Nanobody variants against the C-terminal domain of rice GSTU1

A phenylalanine stands out from a helix of the target, and all three CDR loops of the starting nanobody gather around its ring. The target is the C-terminal domain of probable glutathione S-transferase GSTU1 from Oryza sativa subsp. indica. Every structure and every effect on binding described here is computed, not measured.

Target sequence: AAYARATARFWADYVDRKLYDCGSRLWRLKGEPQAAAGREMAEILRTLEAELGDREFFGGGGGGRLGFVDVALVPFTAWFYSYERCGGFSVEEVAPRLAAWARRCGRIDSVAKHLPSPEKVYDF

Starting nanobody: QLQLVESGGGLVQAGGSMRLSCAASGSIINLAMGWHRQAPGKQRELVAAILHDYILYDDSVKGRFTISRDNTKNTVYLQMNSLKVEDTAVYYCARLPLFPDEEDYWGQGTQVTVSS

The two are predicted to dock like this:
């Protein structure tokens, strides 16, 4: 309905523009601009953690199952190691529940088979 | 449970301005908040949304409407300038959570009527 459409529009735009662009700047830039992108990335991760709350997954209508939001966000987990190295922060310290979520997603066979190792992403 | 109360609507001439307020019963600093509207015979639509420094506007209001917030008053504002007759609608404030079915809280809204 209208509320679900509005919510989906906002968070899809947030992920596509804020998270993606920030990650791109964090990887591409050096010096102070890179440090600024790192602080921004930490804020984005804290925001996503707050929306996850105490849930195991973002879900689509039932606890314990992956939903559309989880599937949209999982590819970014492969970049967490790179974000930490480039931005000088720890995902575990900034967003511990989101870090746990990423580990849970990585233990699902269909997800694990499609994720590159964090070290390979960083060495890219 | 967050309670939201809209106010500030009324009758205004085309070309005029109006500011809507949305008072929250608790902190909104880390919540995505949005203004929606529903014109007669139309579906409710997102007009503007804000989270920290991130702001999204519907194309139909971009450049004319400004969303803002005052975290010390737990209040979200919608400044509406250059109002047009097609802006006539009931305006609603709401959270925009990732889990919308669980926290779908609509108030009664505030009527904005733009006369020619």
């Amino acid at each position: 309905a209208a509320y679900a459409r509005a919510t989906a529009r906002f968070w899809a735009d947030y992920v596509d523009r804020k998270l993606y662009d920030c990650g791109s700047r964090l990887w591409r830039l050096k010096g102070e601009p890179q440090a600024a992108a790192g602080r921004e990335m930490a804020e984005i991760l804290r925001t996503l953690e707050a929306e996850l709350g105490d849930r195991e997954f973002f879900g689509g209508g039932g606890g314990g199952r992956l939903g559309f939001v989880d599937v949209a966000l999982v590819p970014f987990t492969a970049w967490f190691y790179s974000y930490e190295r480039c931005g000088g922060f720890s995902v575990e310290e900034v967003a511990p529940r989101l870090a746990a979520w990423a580990r849970r997603c990585g233990r699902i066979d269909s997800v694990a088979k499609h994720l590159p190792s964090p070290e390979k992403v960083y060495d890219f | 449970q967050l309670q939201l109360v809209e106010s500030g609507g009324g009758l205004v001439q085309a070309g005029g301005s109006m500011r809507l307020s949305c008072a929250a019963s608790g902190s909104i600093i880390n919540l995505a908040m949005g203004w929606h509207r529903q014109a007669p015979g139309k579906q409710r639509e997102l007009v503007a949304a804000i989270l920290h420094d991130y702001i999204l506007y519907d194309d139909s209001v971009k450049g004319r409407f400004t969303i803002s917030r005052d975290n010390t008053k737990n209040t979200v504002y919608l400044q509406m300038n250059s109002l047009k007759v097609e802006d006539t609608a009931v305006y609603y404030c709401a959270r925009l959570p990732l889990f919308p079915d669980e926290e779908d809280y609509w108030g009664q809204g505030t009527q904005v009527t733009v006369s020619s």

Residues are numbered sequentially along each chain, without an antibody numbering scheme. The phenylalanine is target F10. The binder's CDR2 extends from it toward target Y14 and K18, while CDR3 lies across target Y3, W11, E51 and F58. Each trial changes the current lead, which at first is the starting nanobody.

Trial 1 makes R95K in CDR3 and comes out behind in the prediction. The arginine forms a salt bridge with target E51 and a backbone hydrogen bond to target Y3. With lysine, the binder cannot be placed reliably. The charge is unchanged, so arginine's longer reach or its broad guanidinium group probably matters. Binder R95 stays.

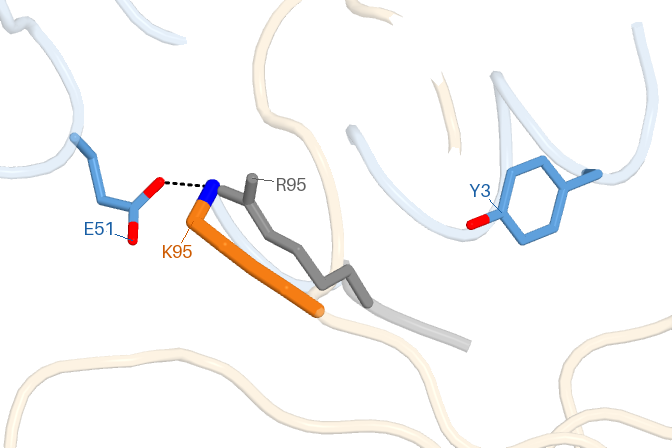
R95K beside target Y3 and E51, with the old side chain in gray, the new one in orange and target residues in blue. These views use one predicted model apiece and draw its polar contacts as dashes; the discussion ignores those that don't recur across predictions.

Trial 2, F99S in CDR3, is predicted to improve binding greatly. The phenylalanine rests against target L52, R55 and F58, whereas serine hydrogen-bonds to the backbone of target F58. Binder H36 now meets target Y3, binder L96 reaches target T7, and binder P97 trades its contact with target Y3 for a backbone hydrogen bond to target W11. Polar links to target R5 and R9 are lost. The bulky ring may have kept the loop from settling. This variant becomes the current lead.

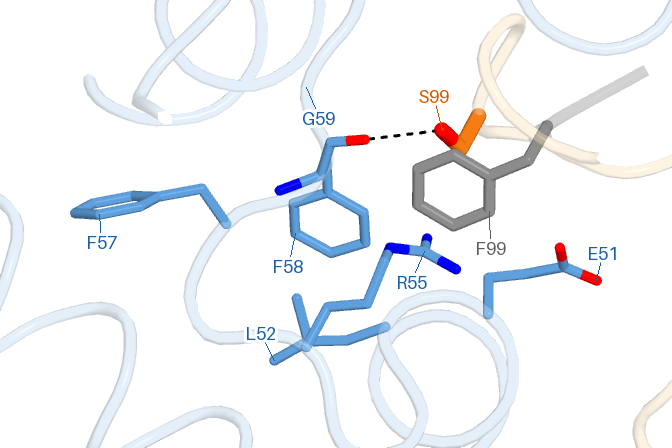
F99S with target E51, L52, R55, F57, F58 and G59.

Trial 3 introduces P100A, which is predicted to impair binding. In the current lead this CDR3 proline lies against target G60, F68 and V69. Alanine finds no lasting partner, and the recently gained contacts of binder H36 and L96 disappear, although binder R44 picks up target A2 and R5. Proline's rigid ring plausibly helps shape the loop, and it is retained.

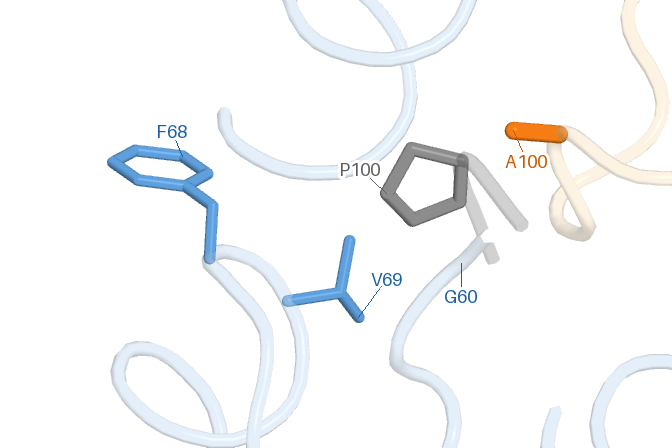
P100A with target G60, F68 and V69.

In trial 4, L96N comes out far behind in the prediction. This CDR3 leucine sits against target T7 and F10, with a backbone hydrogen bond to target W11. The asparagine variant yields no dependable model of the complex. Asparagine is close in size but polar, so it likely makes a poor cover for the aromatic ring. The change is dropped.

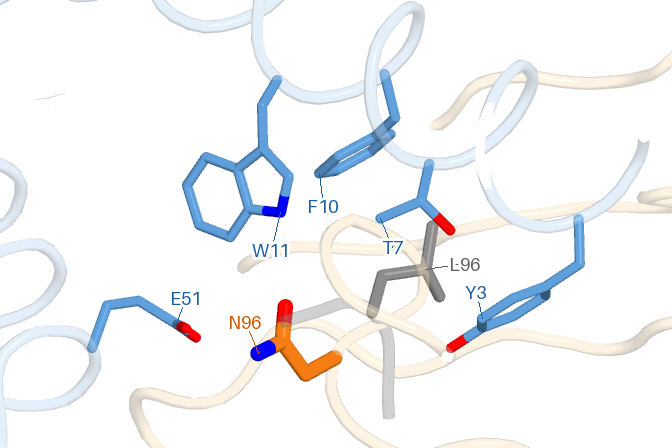
L96N laid onto the current lead's pose, with target Y3, T7, F10, W11 and E51.

Trial 5, D101E, leaves predicted binding about the same. The CDR3 aspartate hydrogen-bonds to the backbone of target G60. The longer glutamate keeps that bond and also reaches target G62. Extra contact with a glycine-rich, probably mobile loop may be worth little. The current lead keeps D101.

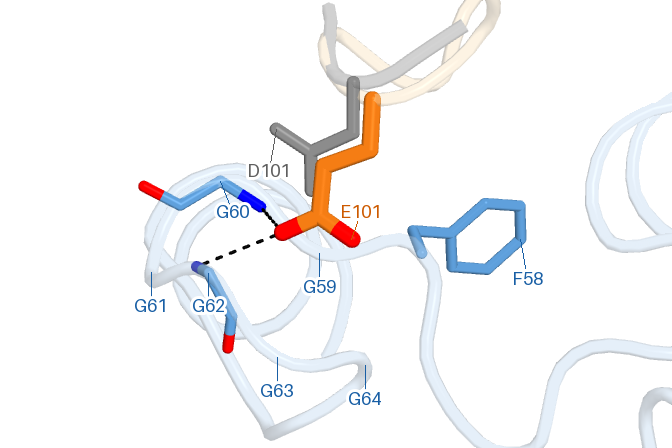
D101E beside the target loop from F58 to G64.

Trial 6 combines Y54F/D104A and comes out ahead in the prediction. In CDR2, phenylalanine keeps the tyrosine's contacts with target F10, D13, Y14, R17 and K18, giving up the hydrogen bond to D13. In CDR3, alanine touches target Y3 just as aspartate does. Binder L56 gains target D13 and binder S99 gains target R55, while binder P97 loses its bond to target W11. Both changes remove polar groups that may be costly to shield from water, but neither can be credited alone. Both enter the current lead.

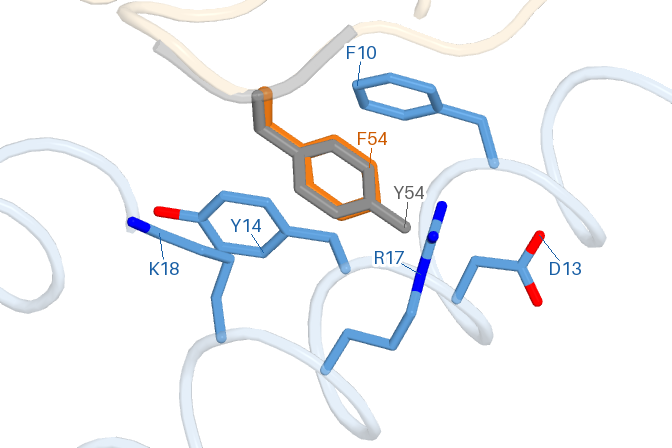
Y54F with target F10, D13, Y14, R17 and K18.

Trial 7 makes D53L in CDR2 and is predicted to impair binding severely. The aspartate forms a salt bridge with target K18, while leucine holds no consistent contact. The binder shifts, gaining contacts around target Y3 and T7 as CDR2 loses those with target E43 and T47. The charge pair appears to anchor this side of the interface, and binder D53 remains.

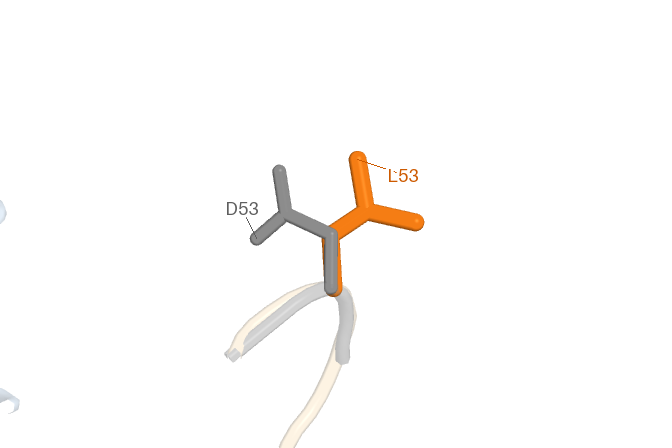
D53L with the old binder laid onto the new pose and no target residue near enough to draw.

Trial 8, L98A in CDR3, is predicted to improve binding. Alanine preserves the leucine's contacts with target W11, E51 and F58 and the backbone hydrogen bond to E51, but no longer reaches target V69. Binder E102 adds packing against target R55, and binder P100 leaves target F68 and V69. A methyl group may fit this space with less strain than a branched side chain. The change is carried forward.

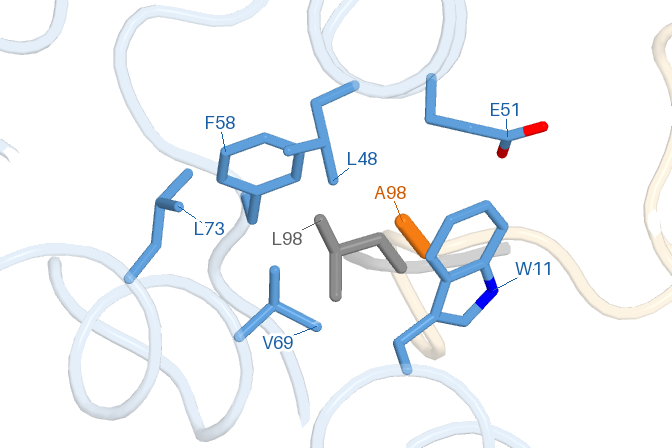
L98A among target W11, L48, E51, F58, V69 and L73.

With H52N, trial 9 comes out about level in the prediction. The CDR2 histidine touches and hydrogen-bonds to target E43, whereas asparagine bonds to target T47. Binder A98 exchanges target F58 for V69, and binder E102 loses its salt bridge with target R55. One polar contact seems able to stand in for another here. The current lead keeps H52.

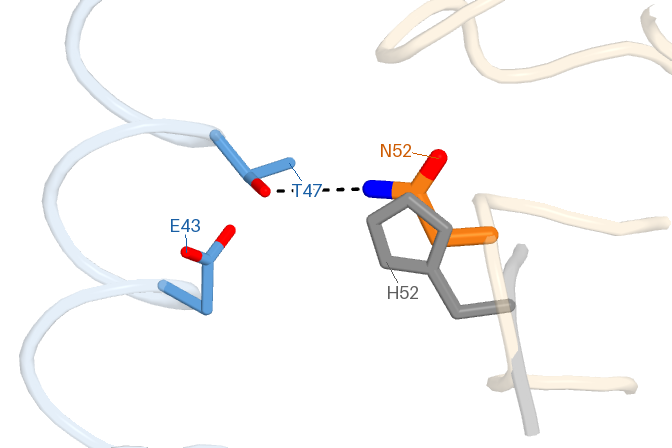
H52N with target E43 and T47.

Trial 10 pairs L56K/E102L and falls behind in the prediction. In CDR2, lysine keeps the leucine's contact with target F10 and adds a salt bridge to target D13, but brings its charge near target R17. In CDR3, leucine gives up the glutamate's salt bridge with target R55 and finds no replacement. Binder H52 also lets go of target E43. Repulsion, the lost contacts or both could be responsible, and neither change is kept.

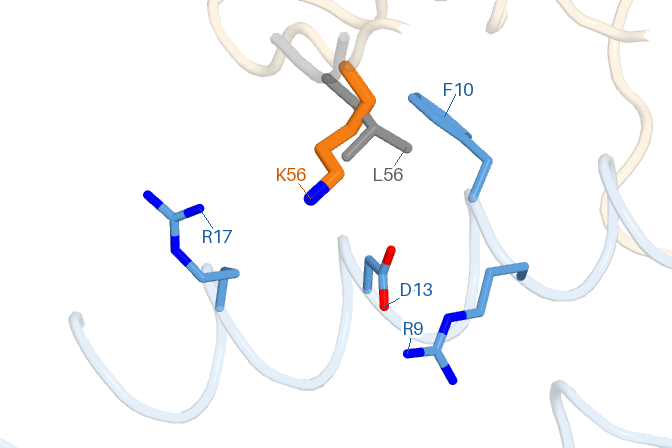
L56K with target R9, F10, D13 and R17.

Trial 11 makes I55T in CDR2, with little effect on predicted binding. Isoleucine has no persistent contact with the target, and threonine only grazes target R17. A few contacts shift elsewhere, but this side chain seems to lie outside the working interface. The current lead is unchanged.

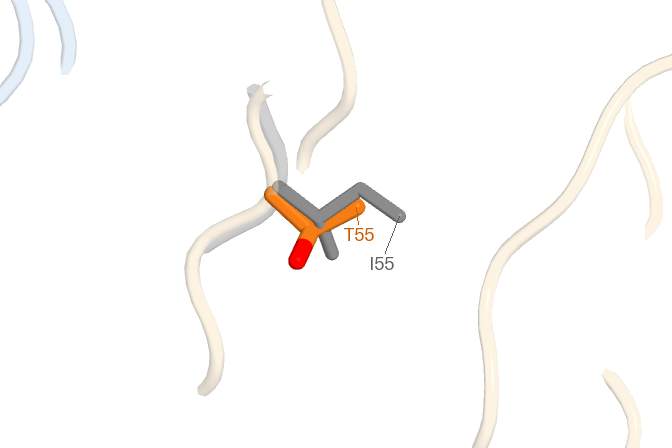
I55T, with no target residue close enough to be shown.

In trial 12, P97L is roughly neutral in the prediction. The CDR3 proline leans on target Y3, while leucine makes a backbone hydrogen bond to that residue. Binder H52 loses its hydrogen bond to target E43. The loop apparently does not depend on a proline ring here, though the current lead retains it.

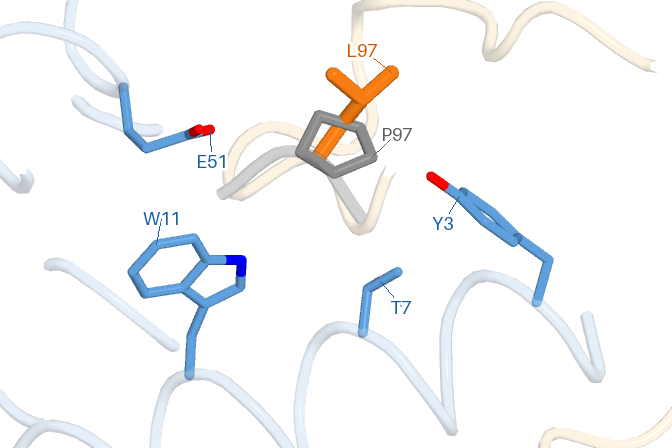
P97L with target Y3, T7, W11 and E51.

Trial 13 combines A49F/D101Y and comes out far behind in the prediction. Binder A49 in CDR2 touches target F10, and binder D101 in CDR3 bonds to the backbone of target G61. The variant has no trustworthy placement from which to read new contacts. One new ring could crowd target F10 and the other could disturb the contact with the glycine loop, but their effects cannot be separated. Both are set aside.

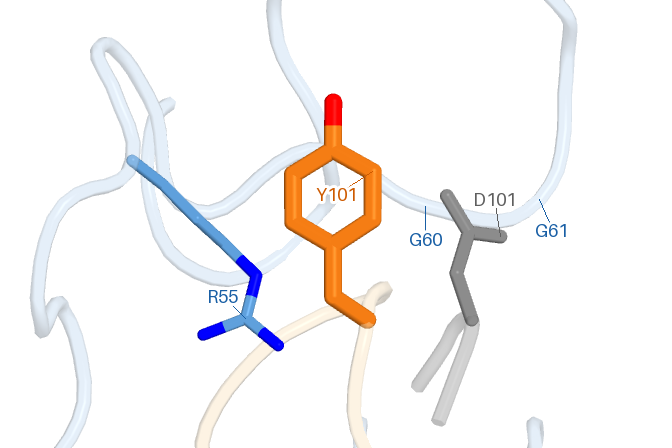
D101Y laid onto the current lead's pose, with target R55, G60 and G61.

Trial 14, L96Y, is predicted to impair binding. Tyrosine keeps the backbone hydrogen bond to target W11 but lies against target Y3 instead of T7 and F10. Binder H36 loses its own contact with that Y3. Taken with the asparagine result, this suggests that the position suits a nonpolar side chain of moderate size. Leucine stays.

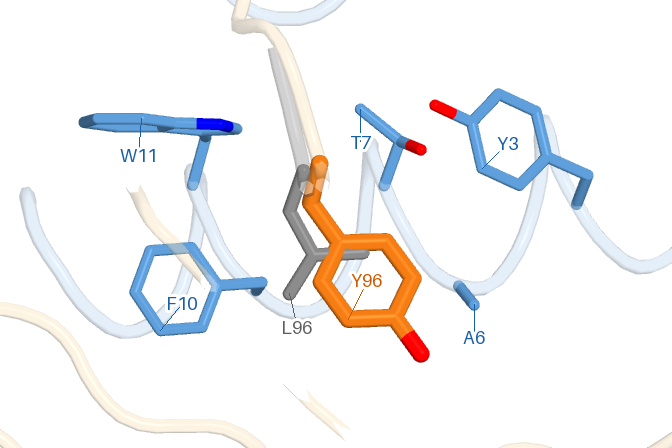
L96Y with target Y3, A6, T7, F10 and W11.

Trial 15 introduces L51I in CDR2, and predicted binding hardly moves. Leucine contacts target F10, W11, Y14 and T47. Isoleucine misses T47 but still covers the aromatic residues, which probably matter more. The current lead keeps leucine.

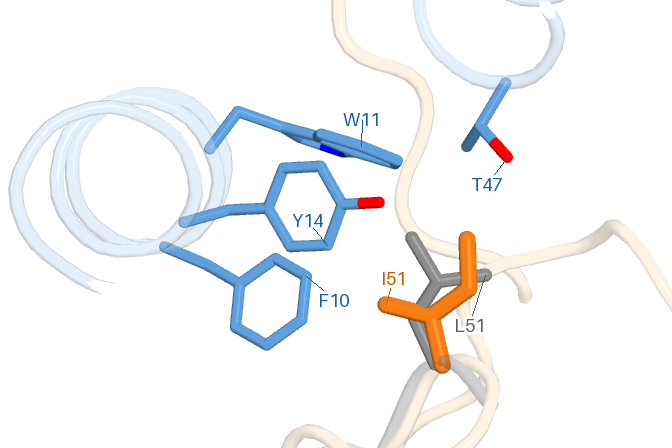
L51I with target F10, W11, Y14 and T47.

Trial 16 makes L51W at the same position and is predicted to impair binding greatly. Leucine nestles among the target's aromatic rings, but with tryptophan no reliable arrangement of the complex emerges. Since isoleucine is tolerated, excess bulk is the likely cause. The change is dropped.

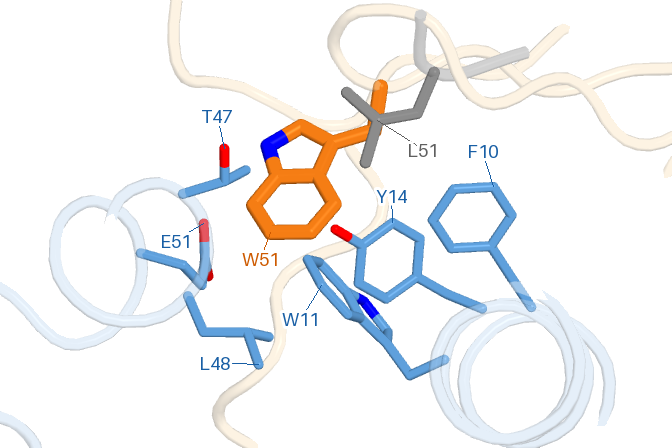
L51W laid onto the current lead's pose, with target F10, W11, Y14, T47, L48 and E51.

In trial 17, A104F runs about even with the current lead in the prediction. Both side chains touch target Y3 from the end of CDR3, and in the variant binder H52 parts from target E43. There seems to be room for a ring here but no net reward for it, so alanine remains.

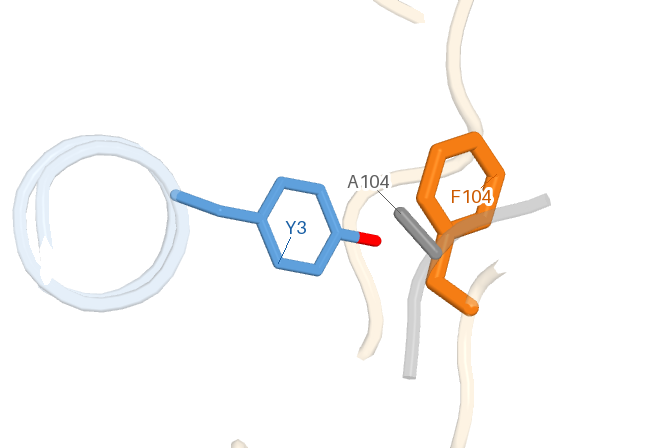
A104F beside target Y3.

Trial 18, A98W, comes out far behind in the prediction. Alanine fits against target W11, E51 and F58, whereas the tryptophan variant cannot be positioned with any certainty. Alanine ranks above leucine and far above tryptophan, which suggests a tight space beneath this part of CDR3. Alanine is kept.

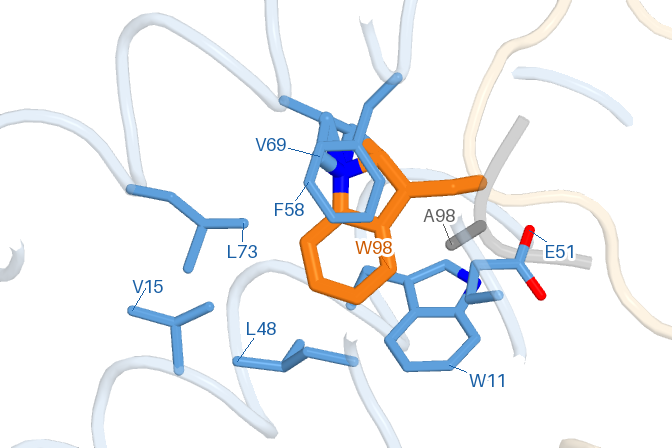
A98W laid onto the current lead's pose, with target W11, V15, L48, E51, F58, V69 and L73.

The best design overall is the lead from trial 8, carrying Y54F/L98A/F99S/D104A. It comes out far ahead of the starting nanobody in the prediction, and its interface is modelled with confidence.

Final nanobody: QLQLVESGGGLVQAGGSMRLSCAASGSIINLAMGWHRQAPGKQRELVAAILHDFILYDDSVKGRFTISRDNTKNTVYLQMNSLKVEDTAVYYCARLPASPDEEAYWGQGTQVTVSS

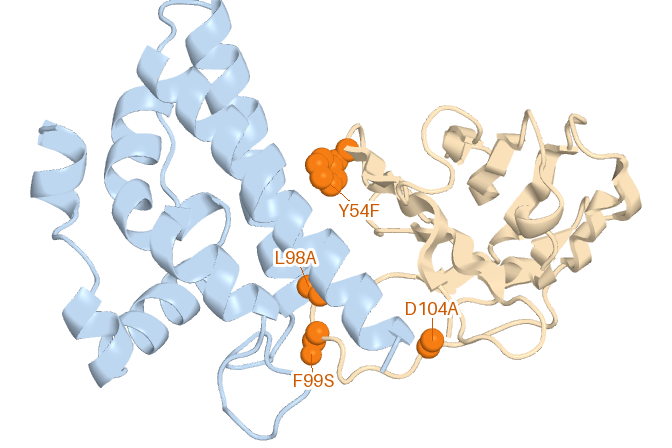
The whole final complex, with the target in pale blue, the binder in pale orange and the side chains that differ from the start as orange spheres.

Against this target, the predictions favor a close-fitting nonpolar cover over target F10, W11 and Y14. On the binder, that means leucine or isoleucine at 51 and leucine at 96, with A32, A49, F54 and L56 completing the surround. Phenylalanine at 54 is favored together with alanine at 104, though their separate shares are unknown. Charged anchors flank this core: binder D53 pairs with target K18, and binder R95, for which lysine is a poorer substitute, pairs with target E51.

In CDR3, the predictions favor small residues near target F58, with alanine at 98 and a hydrogen-bonding serine at 99, followed by proline at 100. Binder positions 52, 55, 97, 101 and 104 tolerate the single changes tried. The changes to avoid are tryptophan at 51 or 98, phenylalanine at 99, asparagine or tyrosine at 96, leucine in place of the acid at 53, and the pairs A49F/D101Y and L56K/E102L. In the core of this site, predicted binding appears to depend more on fit than on added bulk.